The target is an AraC family transcriptional regulator from Escherichia coli.

Target sequence: MLQRMTINAILKYIEDNIESVRVDINKLVRYSGYSRRYLQLLFKKHMGKTLGEYIQLRRVTRAAVLLRLTKLSINSVSERLLYDSQQTFTREFKKHTGYTPLQYRKMVYGFFSKNNRL

Starting nanobody binder, numbered sequentially along the chain: EVQLVESGGGLVQPGGSLRLSCAASGRSISSYDMGWFRQAPGQEREFVALILRKGFFKDYSDSAKGRFTISRDNAKNTVYLQMNSLKPEDTGVYFCAAFRGVNAADRYWGQGTQVTVSS

Modelled complex:
Amino acid sequence: MLQRMTINAILKYIEDNIESVRVDINKLVRYSGYSRRYLQLLFKKHMGKTLGEYIQLRRVTRAAVLLRLTKLSINSVSERLLYDSQQTFTREFKKHTGYTPLQYRKMVYGFFSKNNRL
Amino acid sequence: EVQLVESGGGLVQPGGSLRLSCAASGRSISSYDMGWFRQAPGQEREFVALILRKGFFKDYSDSAKGRFTISRDNAKNTVYLQMNSLKPEDTGVYFCAAFRGVNAADRYWGQGTQVTVSS
């Protein structure tokens, strides 16, 4: 197998590309060297979730890091992570975290206020 | 008013592992987002790991990612931090936190447990 990837290589590919291109399942299937069916089964077995669910979770996770570590606007975070719109970003972020991006940022910034130096 | 008590700290050699526990009382942790923070002498308290109240979203500092795992057990009302591949830089007091929303009045801290990584 000239291009068959390990599960760890697939995870690295997703992480390396989550901010630069829209990771989609069709491209990953071609890159991995597996059939679509086998790739989904392999991923579900190893990760406990579908490939699509995992990709969405990783995008939201990267957004949460940007919200915590930068002063980028919500729209700028959305654009950097290649969401179709800020509205789509807000909906997906809230779906996975239970907070809007703004609420999440306010929550984590509270950890750096003077009153949190307990 | 949730009360948090950390345990599981100690002295360990570099490359070793420790599992910290944060036992909660007064309220169920199912209603709280939970986190771990640490503070080395002379340093500000820093974020280590976060697990949101539904238990499927986790966030880690860059230094913790890949080595530490936060988890929760709502039935035991306890949050864990599994720490692997420990380094001297991980030395400090580790604090558990419970919070809900953005208000500072909704944040609760434990007393901390000491972790020391040295040969």
């Amino acid at each position: 197998m000239l291009q068959r990837m390990t599960i760890n290589a697939i995870l690295k590919y997703i992480e390396d590309n989550i901010e630069s291109v829209r990771v989609d399942i069709n491209k990953l299937v071609r890159y991995s060297g597996y059939s679509r069916r086998y790739l989904q089964l392999l991923f579900k077995k190893h990760m406990g979730k579908t490939l699509g669910e995992y990709i969405q979770l990783r995008r939201v996770t990267r957004a949460a890091v940007l919200l915590r570590l930068t002063k980028l606007s919500i729209n700028s975070v959305s654009e950097r992570l290649l969401y179709d719109s800020q509205q789509t970003f807000t909906r997906e972020f809230k779906k996975h975290t239970g907070y809007t991006p703004l609420q999440y940022r306010k929550m984590v910034y509270g950890f750096f206020s003077k009153n949190n130096r307990l | 008013e949730v009360q948090l008590v950390e345990s599981g700290g100690g002295l360990v050699q570099p490359g070793g592992s420790l599992r910290l526990s944060c036992a909660a009382s007064g309220r169920s942790i199912s209603s709280y987002d939970m986190g771990w923070f640490r503070q080395a002498p002379g340093q500000e308290r820093e974020f280590v790991a976060l697990i949101l109240r539904k238990g499927f979203f986790k966030d880690y500092s860059d230094s913790a990612k890949g080595r530490f795992t936060i988890s929760r057990d709502n039935a035991k009302n306890t949050v864990y931090l599994q720490m692997n591949s420990l380094k001297p830089e991980d030395t400090g007091v580790y604090f558990c936190a419970a919070f809900r929303g953005v208000n500072a009045a909704d944040r609760y801290w434990g007393q901390g447990t000491q972790v020391t990584v040295s040969s």

All structures and effects described here are computed, and none has been measured.

The predicted change in binding for F57Q+R107H is a large decrease. In the parent sequence, F57 of CDR2 lies against target V60, T61, A64 and T97, while R107 of CDR3 hydrogen-bonds to the backbone of target G110 and touches G110 and F111. The mutant cannot be placed reliably on the target. Glutamine may suit that largely nonpolar patch poorly, but the two mutations cannot be judged separately.

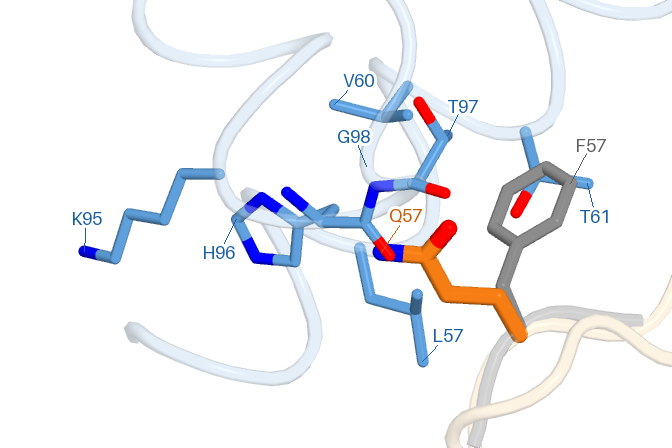
F57Q overlaid on the parent pose near target V60, T61 and T97, with the old side chain gray, the new one orange and target residues blue. Here and below, any dashes link polar atoms that lie close in one sampled model; only those that persist from model to model count as bonds in the text.

Introduced into the binder, R53F gives a predicted affinity that is severely compromised. R53 in CDR2 forms a hydrogen bond to target Y99, which a phenylalanine side chain cannot supply. Its loss may contribute, although the mutant's position is too uncertain to show new contacts.

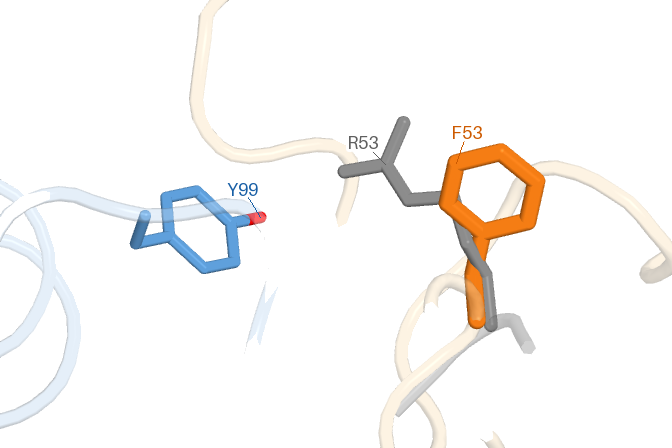
R53F overlaid on the parent pose beside target Y99.

For the R53I+G101V mutant, modelled binding is weaker than that of the parent sequence. I53 makes no lasting contact, and V101 in CDR3 replaces glycine's backbone hydrogen bond to target Y99 with nonpolar contact to Y99 and M107. Binder V102 also loses target K106 and M107. The added packing apparently fails to cover these losses.

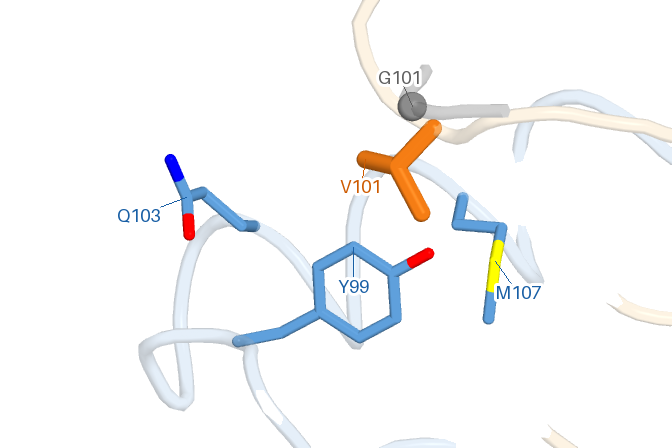
G101V with target Y99, Q103 and M107.

The computed change in binding for F99R+A104F, both in CDR3, is an increase. Binder F99 rests against target M107 and F111, whereas R99 touches G110 and F111 and hydrogen-bonds to the G110 backbone. Binder position 104 has no persistent contact as either residue. Binder L50 gains target M107 and F111, and L52 gains target Y104, while G101 loses its hydrogen bond. Arginine's long stem and polar tip may suit this helix, but neither mutation is isolated. This mutant becomes the parent sequence.

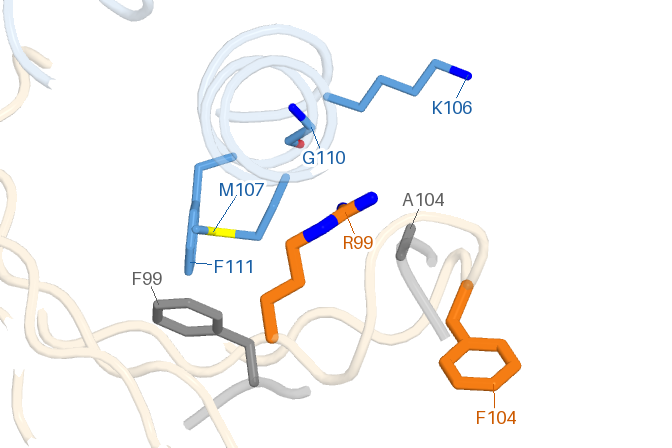
F99R+A104F with target K106, M107, G110 and F111.

Placed in the binder, F57L+V102A gives a much lower expected affinity. Both mutations shrink a nonpolar side chain, one at the patch around target V60 and the other in CDR3, where V102 meets target Y99, Q103 and M107. No dependable binding geometry emerges, and reduced packing at either site could be responsible.

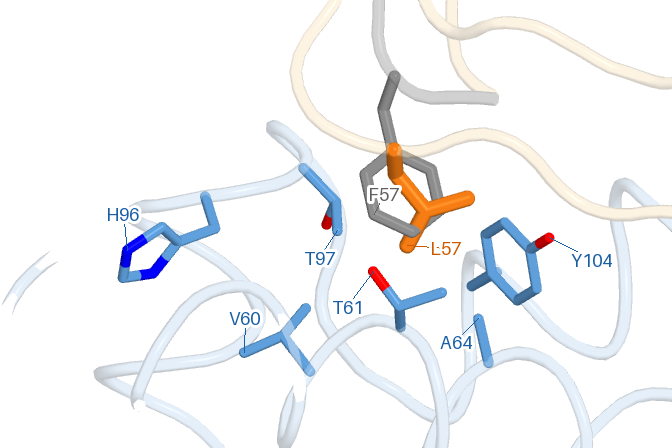
F57L with target V60, T61, A64 and T97.

The F57S mutant is predicted to bind far more weakly than the parent sequence. Serine is small and polar, and probably cannot cover the surface that the ring occupies across target V60, T61, A64 and T97. This mutation alone is enough to leave the binder without a well-defined position.

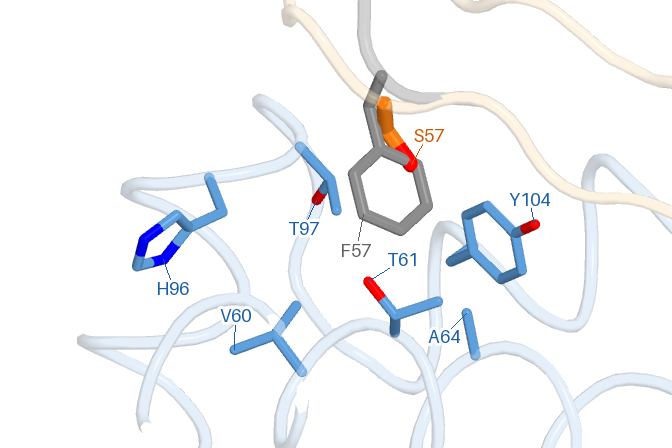
F57S overlaid on the parent pose near target V60, T61, A64 and T97.

For L50H, the modelled change in binding is a decrease. L50 in CDR2 touches target Y104, M107 and F111, while histidine keeps only Y104, to which it adds a hydrogen bond. Binder K54 gains target T97 and G98, R99 exchanges target G110 for M107, and binder W109 loses target L118. A polar ring seems a poor substitute for leucine among these hydrophobic side chains.

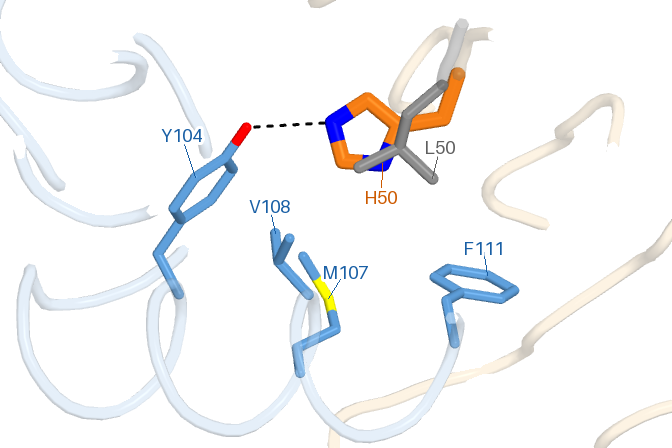
L50H with target Y104, M107, V108 and F111.

Introducing D33L+R107G sharply reduces the computed affinity. D33 in CDR1 touches and hydrogen-bonds to target Y99, whereas leucine meets target M107 and F111 instead. G107 loses arginine's bond to the target G110 backbone. Binder R53 and K54 gain bonds to the backbones of target G98 and K95, but L50 loses its contacts with target Y104, M107 and F111. This suggests an unfavorable shift of the interface, to which either mutation may contribute.

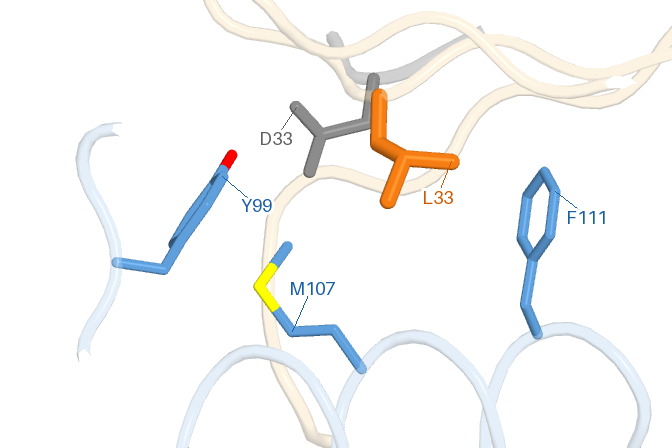
D33L with target Y99, M107 and F111.

With F57Y+R107Y, predicted binding is much weaker than that of the parent sequence. Tyrosine keeps the ring at binder position 57 but brings a hydroxyl to the patch around target A64. At position 107, it replaces the arginine that bonds to target G110. The model finds no reliable arrangement for the complex, so contacts cannot tell the two effects apart.

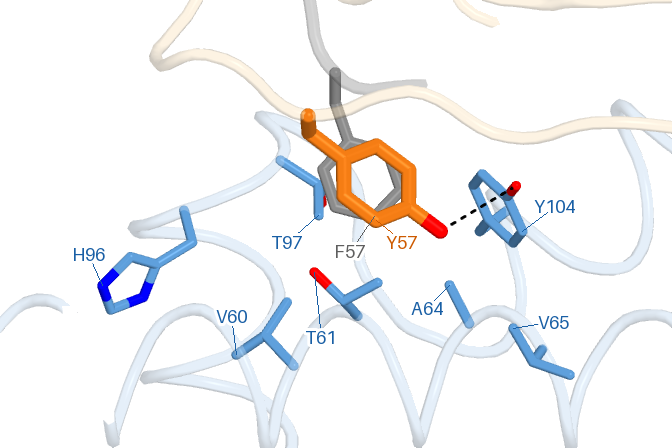
F57Y with target V60, T61, A64 and T97.

The expected effect of R99Q on binding is a large decrease. Binder R99 reaches target G110 and F111 and bonds to the G110 backbone, while the shorter glutamine only grazes target M107. Binder F37, L50 and L52 also lose target F112, M107 and Y104, respectively. Hydrogen-bonding ability without sufficient reach appears to be of little use here.

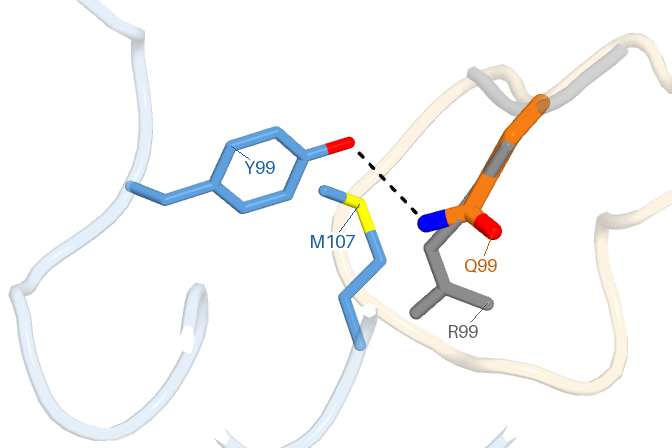
R99Q near target Y99 and M107, with the parent binder overlaid on the mutant pose.

In the binder, R99H gives a modelled affinity that is greatly reduced. Histidine sits against target M107 but, like glutamine, does not engage G110 or F111. Binder L50 loses target M107, and W109 loses target L118. Both replacements suggest that this position needs a side chain large enough to reach F111.

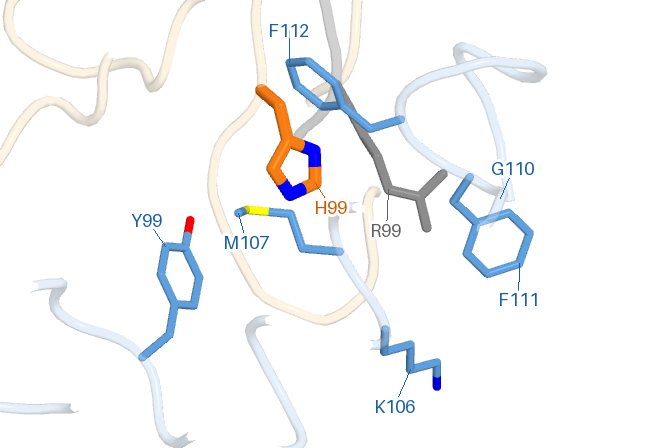
R99H with target M107, G110 and F111.

Binding of the D59V mutant is computed to be far weaker than that of the parent sequence. D59 in CDR2 forms a salt bridge with target R68 and a hydrogen bond with target Y104. Valine can provide neither, and the binder's placement becomes uncertain. The carboxylate therefore appears to be an important anchor.

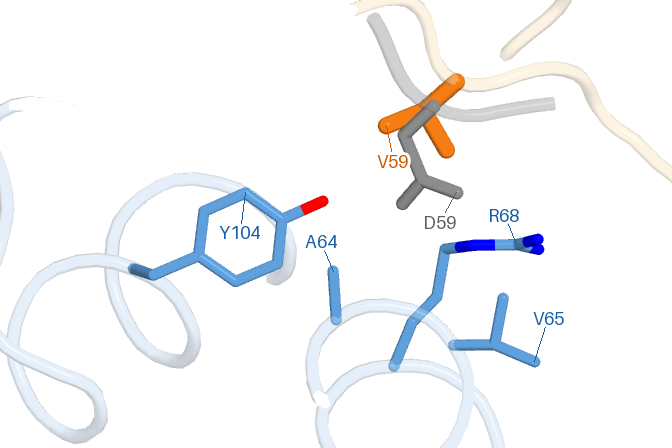
D59V with target A64, V65, R68 and Y104.

D33K+F57M produces a large decrease in predicted binding. Lysine reverses the charge of the binder residue that bonds to target Y99, and methionine replaces the rigid ring near target V60 with a flexible chain. No trustworthy complex results, and either mutation could account for the decline.

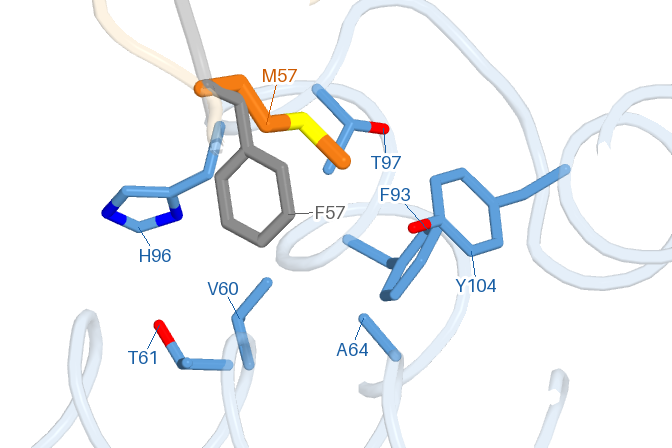
F57M overlaid on the parent pose near target V60, T61, A64 and T97.

Introduced into the binder, L50I+G101S gives an expected affinity that is heavily compromised. I50 retains target F111 but loses Y104 and M107, perhaps because isoleucine branches closer to the backbone. G101 only brushes target Y99 and M107, and serine holds no contact. Binder R99 gains target M107, and F104 gains target G110. These modest shifts do not clearly explain so large a drop or assign it to one mutation.

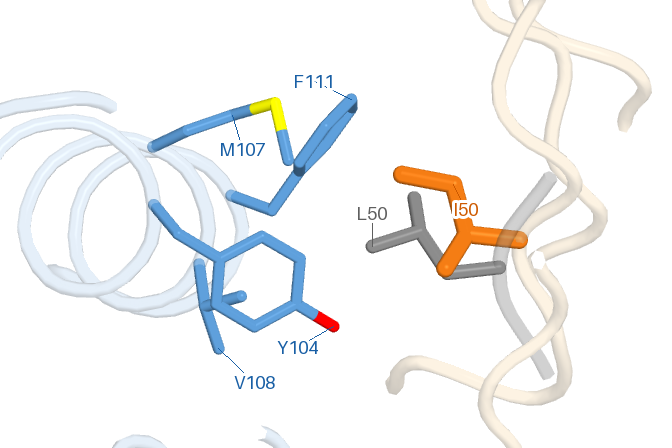
L50I with target Y104, M107, V108 and F111.

The R107Y mutant has far weaker modelled binding than the parent sequence. Tyrosine gives up arginine's bond to the target G110 backbone, but bonds to the backbones of target M107 and F111 and lies against G110 and F111. Binder L50 loses target M107, and R99 moves from target G110 to M107. The new contacts do not explain the decline, though disturbed neighbors or the lost charge might. This result also means that the earlier F57Y+R107Y outcome cannot be attributed to F57Y alone.

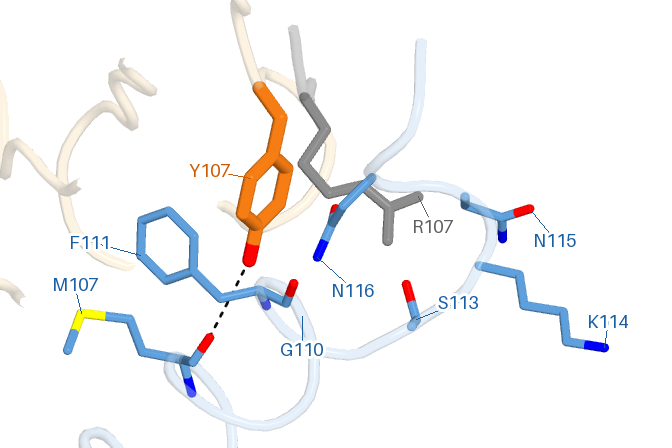
R107Y with target M107, G110 and F111.

The computed change in binding for F57R is a steep decrease. Arginine brings a positive charge to the largely nonpolar patch of target V60, T61, A64 and T97, close to target R68. The binder again lacks a well-defined position. Together with F57S, this suggests that neither a small polar residue nor a long charged one can replace the ring.

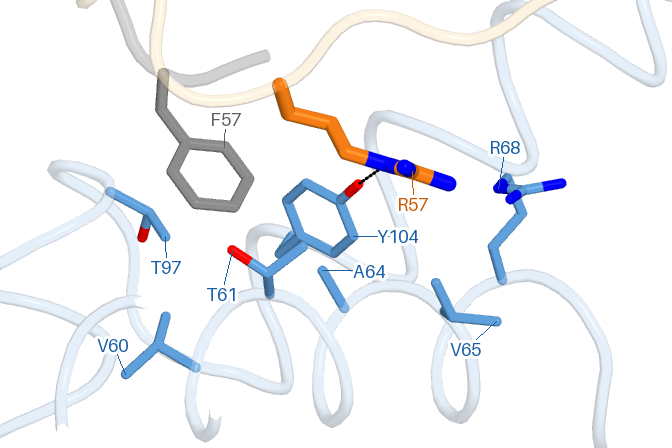
F57R with target V60, T61, A64, R68 and T97.

Placed in the binder, G55N gives a predicted affinity that is improved. G55 in CDR2 has no sustained contact, whereas asparagine hydrogen-bonds to the backbones of target K95 and H96. The adjacent binder K54 also settles against target T97 and G98. The short amide probably suits the exposed backbone at the end of this helix, extending the interface without displacing existing contacts. G55N is carried forward into the parent sequence.

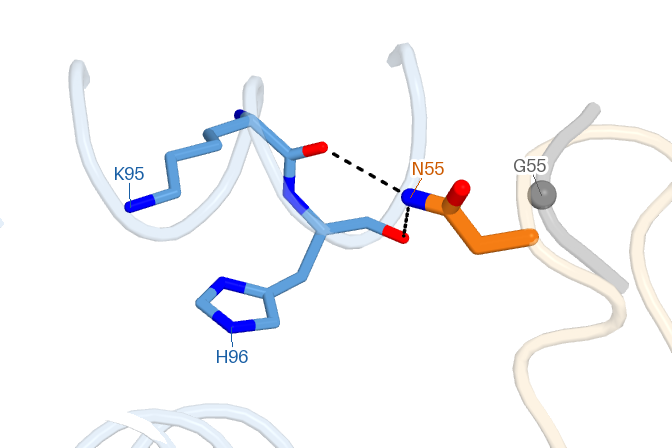
G55N with target K95 and H96.

For the R99W mutant, modelled binding is stronger than that of the parent sequence. Tryptophan gives up the hydrogen bond to target G110 and lies against target M107 and F111. Binder F47 gains F111, and F104 gains F111 and target N116, while F37 and F47 lose target F112 and A97 loses F111. The large ring appears to complete an aromatic cluster around F111, which glutamine and histidine do not reach. R99W is retained.

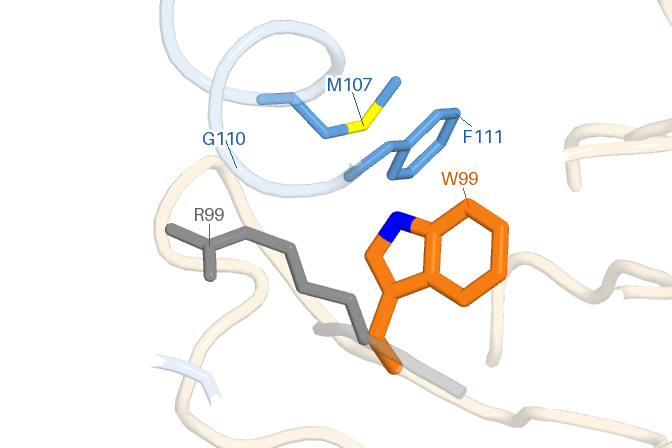
R99W with target M107, G110 and F111.

The best design overall carries G55N+F99W+A104F relative to the start. It is predicted to bind far better than the starting nanobody, and its interface is modelled with confidence.

Final sequence: EVQLVESGGGLVQPGGSLRLSCAASGRSISSYDMGWFRQAPGQEREFVALILRKNFFKDYSDSAKGRFTISRDNAKNTVYLQMNSLKPEDTGVYFCAAWRGVNFADRYWGQGTQVTVSS

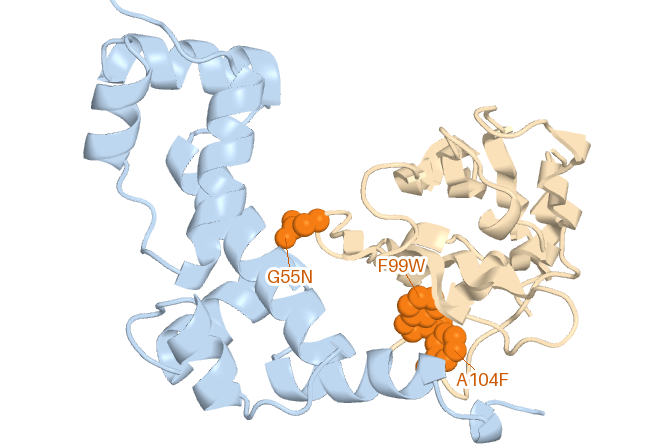
The final complex, with the target pale blue, the binder pale orange and the side chains that differ from the start shown as orange spheres.

On this target, the predictions favor two hydrophobic contact regions supported by specific polar bonds. The patch around target V60, T61, A64 and T97 is best served by phenylalanine at binder position 57, as every mutant replacing it fares far worse, although only serine and arginine are tested alone. Target M107 and F111 favor a large side chain at binder position 99, with tryptophan preferred over arginine. Binder F37, F47, L50 and F104 also surround F111, though the separate benefit of F104 is untested.

Among polar contacts, the predictions favor binder D59 for target R68 and Y104, binder D33 and R53 for target Y99, and binder N55 for the backbone of target K95 and H96. The evidence for D33 comes only from double mutants. Arginine is also the preferred residue among those tried at binder position 107, although it has no steady contact in the final model. The predictions disfavor nonpolar replacements for D59 or R53, histidine at position 50, and shorter polar side chains at position 99. They also caution against gaining a hydrogen bond at the cost of neighboring packing, as in L50H and R107Y.